The binder covered a patch of HigA, a bacterial addiction module antidote protein, where hydrophobic side chains and a glutamate projected from helices. A loop bordered this patch, as did the target's arginine-bearing N-terminal segment.

Target sequence: MPRLRTHPGEVLAEEFMKPLELSARALGEALGVPGNRLTDIIRQRRDVSADTAIRLGRYFGTDPRFWLNLQAAYDLSQAENAHDYSVLPTRDNRAA

Starting minibinder, 84 residues: SEEEEDKEFERLLNEMSREEAIEFLRFIKEKEPEDVELLMKNKEFVAILEGKSSASEATVKKFIRLLQYQDRDEILELLREFKQ

A model of the two together, with the target as the first chain:
Amino acid sequence: MPRLRTHPGEVLAEEFMKPLELSARALGEALGVPGNRLTDIIRQRRDVSADTAIRLGRYFGTDPRFWLNLQAAYDLSQAENAHDYSVLPTRDNRAA
Amino acid sequence: SEEEEDKEFERLLNEMSREEAIEFLRFIKEKEPEDVELLMKNKEFVAILEGKSSASEATVKKFIRLLQYQDRDEILELLREFKQ
Repeated sequence: MPRLRTHPGEVLAEEFMKPLELSARALGEALGVPGNRLTDIIRQRRDVSADTAIRLGRYFGTDPRFWLNLQAAYDLSQAENAHDYSVLPTRDNRAA
Repeated sequence: SEEEEDKEFERLLNEMSREEAIEFLRFIKEKEPEDVELLMKNKEFVAILEGKSSASEATVKKFIRLLQYQDRDEILELLREFKQ
């Protein structure tokens, strides 16, 4: 089974918040969002939305797509672990 | 295995000095500029590349891990090439 990619909540917690000793409450206040939004993301129970990605990008100095790409990679890995998509043929199979 | 590849990445990264880590970031930018594009808005990252930053070894290595999270296979391949 393919390995799950790192959830953006783990990246946020380990690479940004922990080195800065920044709590979810403090970050929520800085971003102007409810603290439970960040707690749920960190606990990997909530996706990073475009709104959150923009806010994180402004606060930490990253392109918002940095966060959205992590979310997409996680979502794809989760789907591929739950289902076998290799049985679906590619539209242009005449050469095969 | 992907687990073995992740362990290899961490081992190779841990072996790097601060200066080697900065050189690796520059190597990635030279070889695959699209890989670093999403971090180019980060003033600290840009300052590291330009040799104008006092960022710690840990901070430089954080940026390498951020790139690895975006594209594990390519960053490991570049790291193997850099270490040759």

All structures and outcomes here were computed, with no measurements behind them. Residues belong to the binder unless assigned to the target. Each trial was compared with the working design, the best variant up to that point.

## Trial 1: Leu38 and Ser54

With glycine in place of Leu38 and aspartate in place of Ser54, predicted binding was much weaker. Leu38, in helix 3, had rested against target Asp63, Arg65 and Phe66; glycine kept only the backbone hydrogen bond to that aspartate. Position 54 made no lasting contact either way, so the missing leucine was the likelier cause.

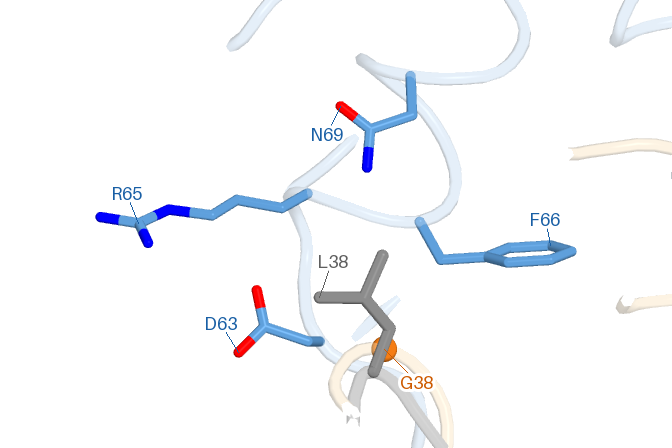
Glycine (orange) in place of Leu38 (gray), with target Asp63, Arg65 and Phe66 in blue. These views use one predicted model apiece and draw its polar contacts as dashes; a bond that most other predictions lack is treated as absent in the text.

## Trial 2: Asp6 and Lys62

Serine in place of Asp6, with phenylalanine in place of Lys62, came out behind in the prediction. The ring reached target Phe16 as well as Glu15, but serine lost the salt bridge to target Arg3. The added packing may not have repaid that loss.

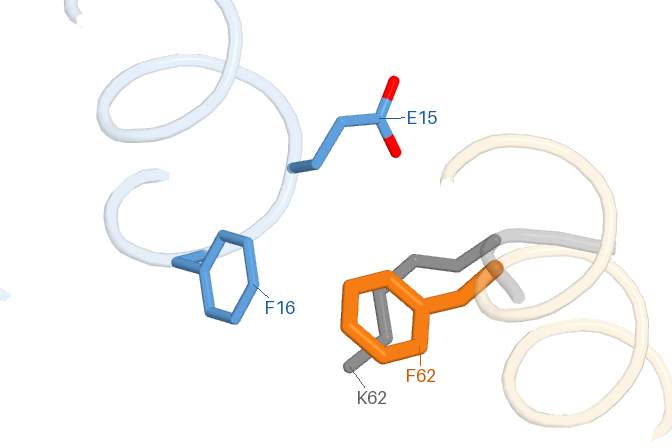
Phenylalanine in place of Lys62, near target Glu15 and Phe16.

## Trial 3: Gln70

The modelled interface deteriorated with asparagine in place of Gln70. The shorter amide kept the hydrogen bonds to target Asn69 and the backbone of target Phe66. Binder Arg65 no longer lay against target Glu15, but the contacts offered no clear explanation.

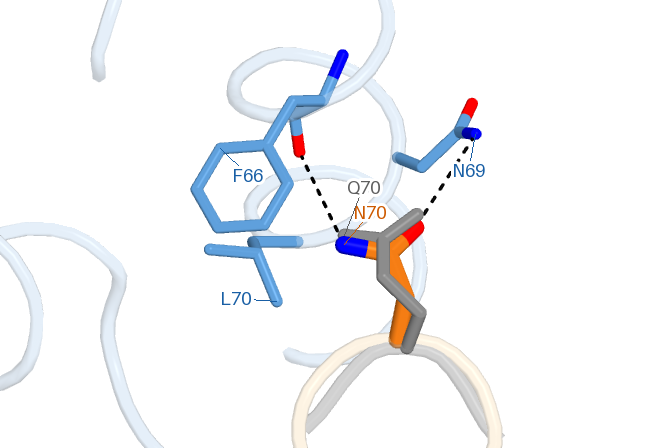
Asparagine in place of Gln70, with target Phe66, Asn69 and Leu70.

## Trial 4: Leu38

Phenylalanine in place of Leu38 had a strongly negative predicted effect. It still touched target Asp63 and Phe66 but lost target Arg65, while binder Asn42 and Gln70 gave up hydrogen bonds to the target backbone. The rigid ring probably fitted less well than branched leucine.

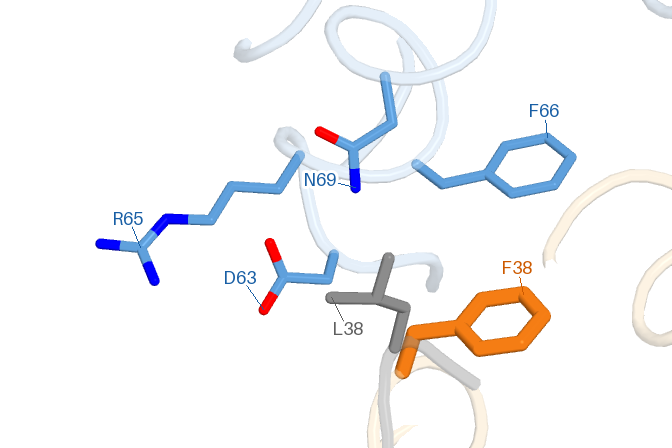
Phenylalanine in place of Leu38, beside target Asp63, Arg65 and Phe66.

## Trial 5: Asp6 and Arg65

Glutamate in place of Asp6 and tyrosine in place of Arg65 made the modelled interaction far weaker. The original residues had formed salt bridges with target Arg3 and Glu15, respectively. The variant could not be placed reliably, leaving its contacts unknown, though uncharged tyrosine could not have supplied a salt bridge.

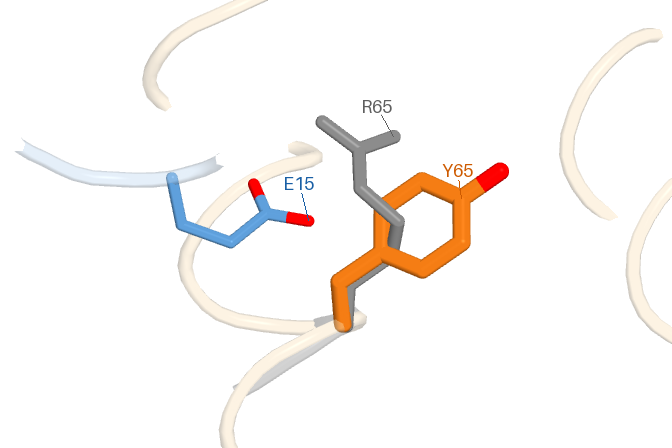
Tyrosine in place of Arg65 near target Glu15, overlaid on the earlier design's pose.

## Trial 6: Lys62 and Gln70

Predicted binding was weaker with histidine in place of Lys62 and isoleucine in place of Gln70. Histidine added hydrogen bonds to target Glu15 and touched target Phe16. Isoleucine lost glutamine's hydrogen bonds but met target Phe66 and Leu70. Neither replacement could be singled out as the cause.

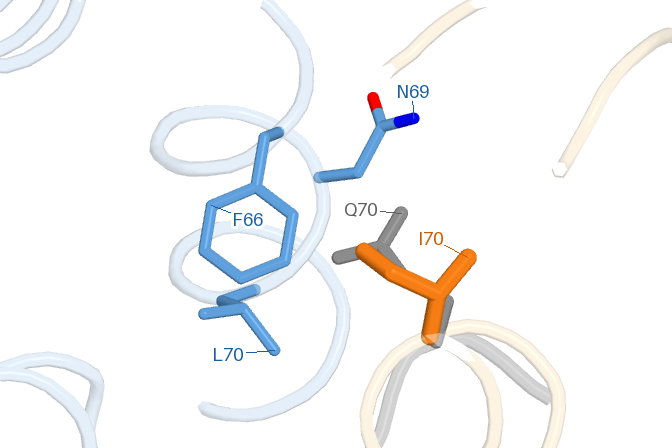
Isoleucine in place of Gln70, with target Phe66, Asn69 and Leu70.

## Trial 7: Leu66

Phenylalanine in place of Leu66 came out far behind in the prediction. Leucine, in helix 5, had nestled among target Glu15, Phe16 and Phe66. No dependable arrangement emerged for the variant, perhaps because this space could not accommodate a ring.

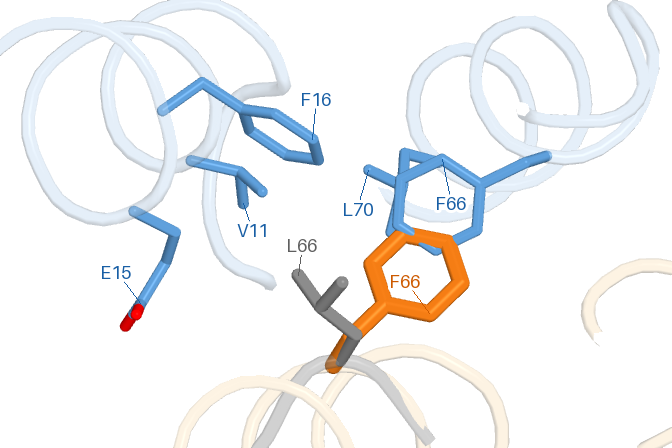
Phenylalanine in place of Leu66, overlaid on the earlier pose near target Glu15, Phe16 and Phe66.

## Trial 8: Glu2

With tyrosine in place of Glu2, predicted binding was stronger. Tyrosine stayed against target Arg3, giving up a hydrogen bond to its backbone and a salt bridge to target Arg5. However, Tyr69 and Gln70 gained backbone hydrogen bonds with target Arg5, suggesting that the target's N-terminal segment had settled more favorably. Tyr2 entered the working design.

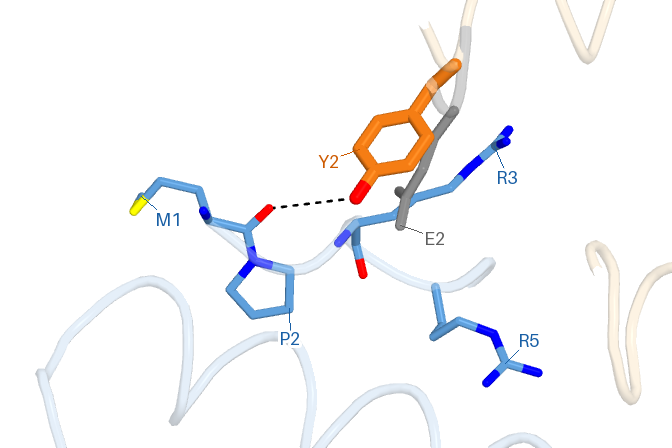
Tyrosine in place of Glu2, beside target Pro2, Arg3 and Arg5.

## Trial 9: Arg72

Glutamine in place of Arg72 left predicted binding essentially unchanged. Arginine had lain against the similarly charged target Arg3 and hydrogen-bonded to target Thr6. Glutamine kept the packing and bonded to target Arg5 instead. Removing the repulsion was apparently not enough, and Arg72 stayed.

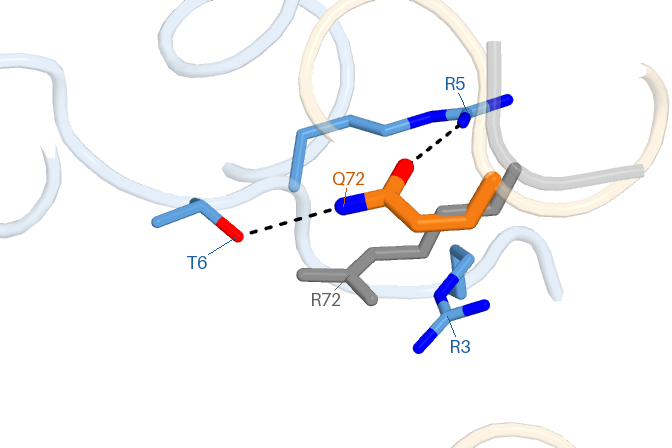
Glutamine in place of Arg72, near target Arg3, Arg5 and Thr6.

## Trial 10: Lys62

The predicted effect of glutamate in place of Lys62 was strongly negative. Lysine had lain against target Glu15, so repulsion between acids was a plausible cause. The variant's position was too uncertain to confirm this.

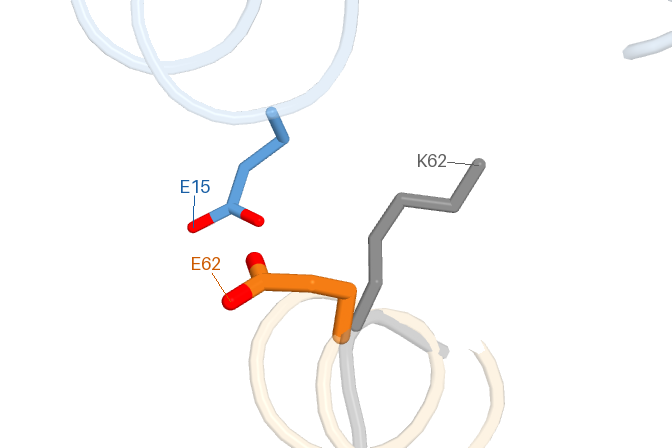
Glutamate in place of Lys62 near target Glu15, superimposed on the earlier pose.

## Trial 11: Arg65 and Tyr69

With tyrosine in place of Arg65 and leucine in place of Tyr69, the modelled interface deteriorated sharply. Tyr65 only grazed target Thr6 and Glu15, losing arginine's salt bridge. Tyr69 had covered target Thr6, Val11 and Glu15 and hydrogen-bonded to that glutamate, whereas leucine reached only target Leu70. Both losses around the glutamate may have mattered.

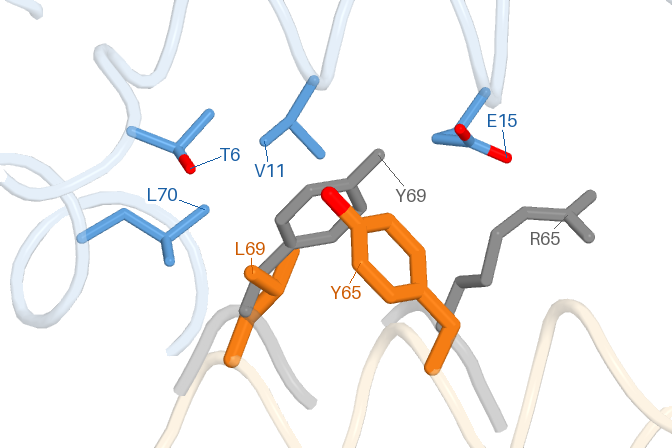
Tyrosine in place of Arg65 and leucine in place of Tyr69, with target Thr6, Val11, Glu15 and Leu70.

## Trial 12: Lys62 and Asp71

Glutamine in place of Lys62 and valine in place of Asp71 weakened predicted binding. Glutamine remained against target Glu15 and added a hydrogen bond to its backbone, while position 71 merely brushed target Arg5 either way. The contacts did not explain the decline, although both replacements removed a charge near an opposite one.

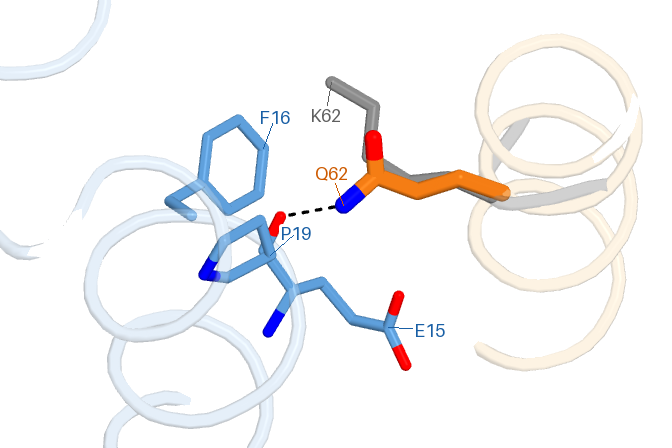
Glutamine in place of Lys62, with target Glu15, Phe16 and Pro19.

## Trial 13: Arg72

Proline in place of Arg72 came out far ahead in the prediction. Sitting in helix 6, proline met target Arg3 and Arg5 without repulsion, and binder Glu5 and Asp73 gained salt bridges to target Arg3. Since neutral glutamine had not helped, proline's compact shape or restricted backbone probably contributed. Pro2's contact aside, the target's arginines were now better accommodated, and binder Pro72 was carried forward.

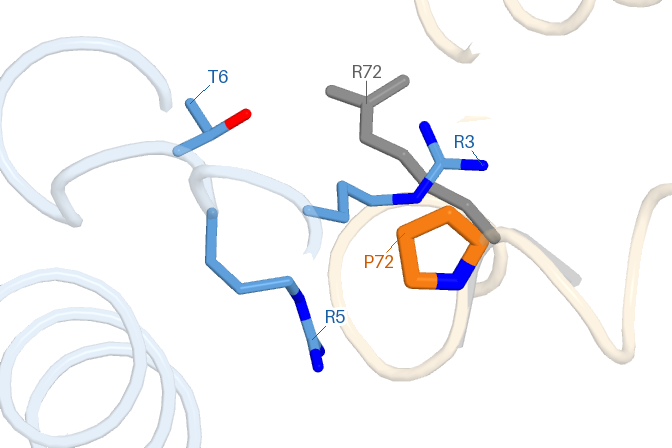
Proline in place of Arg72, near target Arg3, Arg5 and Thr6.

## Trial 14: Tyr2

The modelled interaction got weaker with glutamate back in place of Tyr2. Glutamate regained its hydrogen bond to the backbone of target Arg3, but Glu5 and Asp73 lost their salt bridges. Tyrosine may have helped position that arginine for its acidic partners.

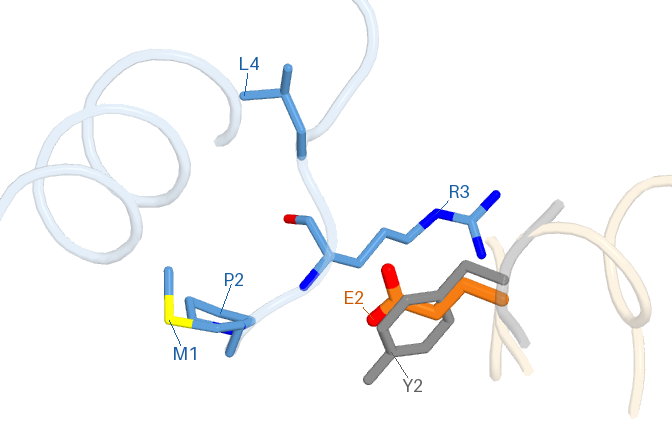
Glutamate in place of Tyr2, beside target Pro2, Arg3 and Leu4.

## Trial 15: Glu10 and Gln70

Lysine in place of Glu10 and leucine in place of Gln70 improved the modelled interface. Position 10 had no persistent target contact before or after. Leucine lost a hydrogen bond to the backbone of target Phe66 but kept the packing against target Phe66 and Leu70, nonpolar neighbors that plausibly suited it. Both replacements joined the working design, their contributions unseparated.

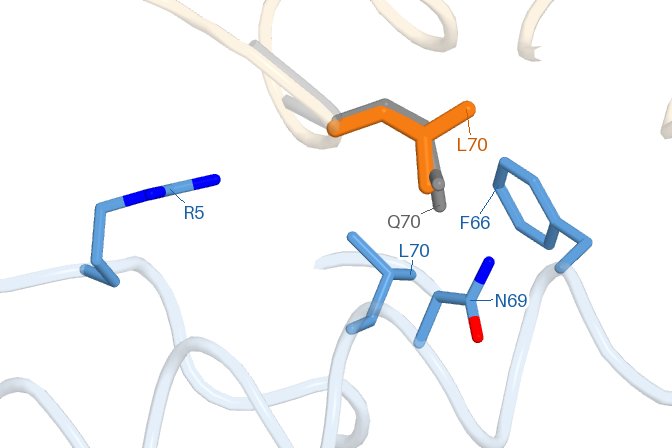
Leucine in place of Gln70, with target Arg5, Phe66 and Leu70.

## Trial 16: Leu70

With glutamine back in place of Leu70, predicted binding was much weaker. Glutamine touched only target Phe66; Asp6 lost its salt bridge, and Leu38 parted from target Asp63. Because Lys10 remained, this comparison isolated the value of leucine, which seemed to help seat the wider interface.

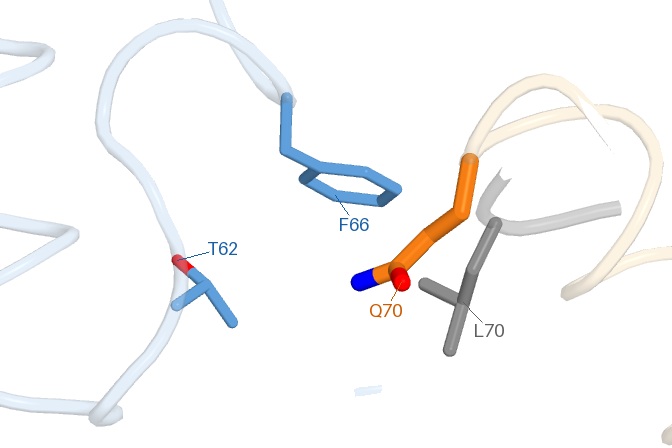
Glutamine in place of Leu70 near target Thr62 and Phe66, with the old binder overlaid on the new pose.

## Trial 17: Pro72

Arginine back in place of Pro72 had a negative predicted effect. Positive charge returned beside target Arg3 and Arg5, and the salt bridges from Glu5 and Asp73 disappeared. This supported the inference that proline helped those pairs form.

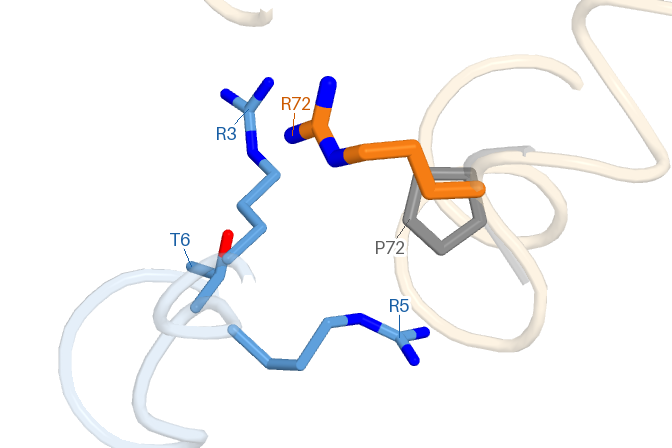
Arginine in place of Pro72, near target Arg3, Arg5 and Thr6.

## What the predictions favored

The best design came from trial 15 and carried Tyr2, Lys10, Leu70 and Pro72. Its predicted binding was far stronger than the starting design's, and its interface was modelled with confidence.

Final sequence: SYEEEDKEFKRLLNEMSREEAIEFLRFIKEKEPEDVELLMKNKEFVAILEGKSSASEATVKKFIRLLQYLDPDEILELLREFKQ

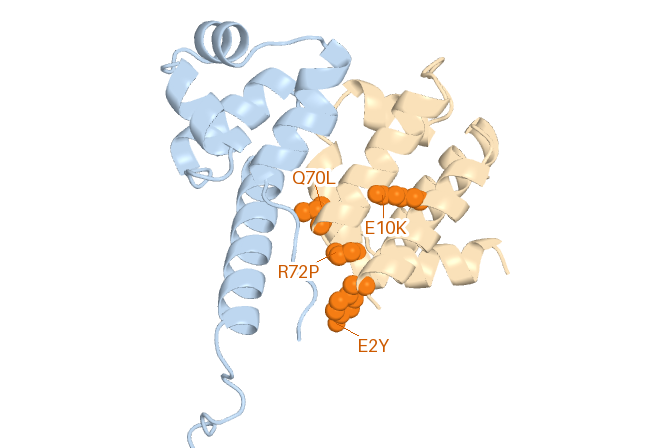
The final complex, with the target pale blue, the binder pale orange and side chains differing from the start as orange spheres.

Around target Phe66, the predictions favored leucines at binder positions 38, 66 and 70, with Lys41 and Asn42 making polar contacts to the adjoining target loop. Around target Glu15, they favored keeping positive Lys62 and Arg65 and the hydrogen-bonding ring of Tyr69, although the latter two were changed only in paired replacements. The target's N-terminal arginines were best matched by aromatic Tyr2, compact Pro72 and acidic Glu5, Asp6 and Asp73.

The choices to avoid, by these predictions, were phenylalanine at 38 or 66, an acid at 2 or 62, an amide at 70 and arginine at 72. Overall, the modelled target preferred well-fitted nonpolar side chains flanked by complementary charges, and extra bulk or another hydrogen bond was no guarantee of a gain.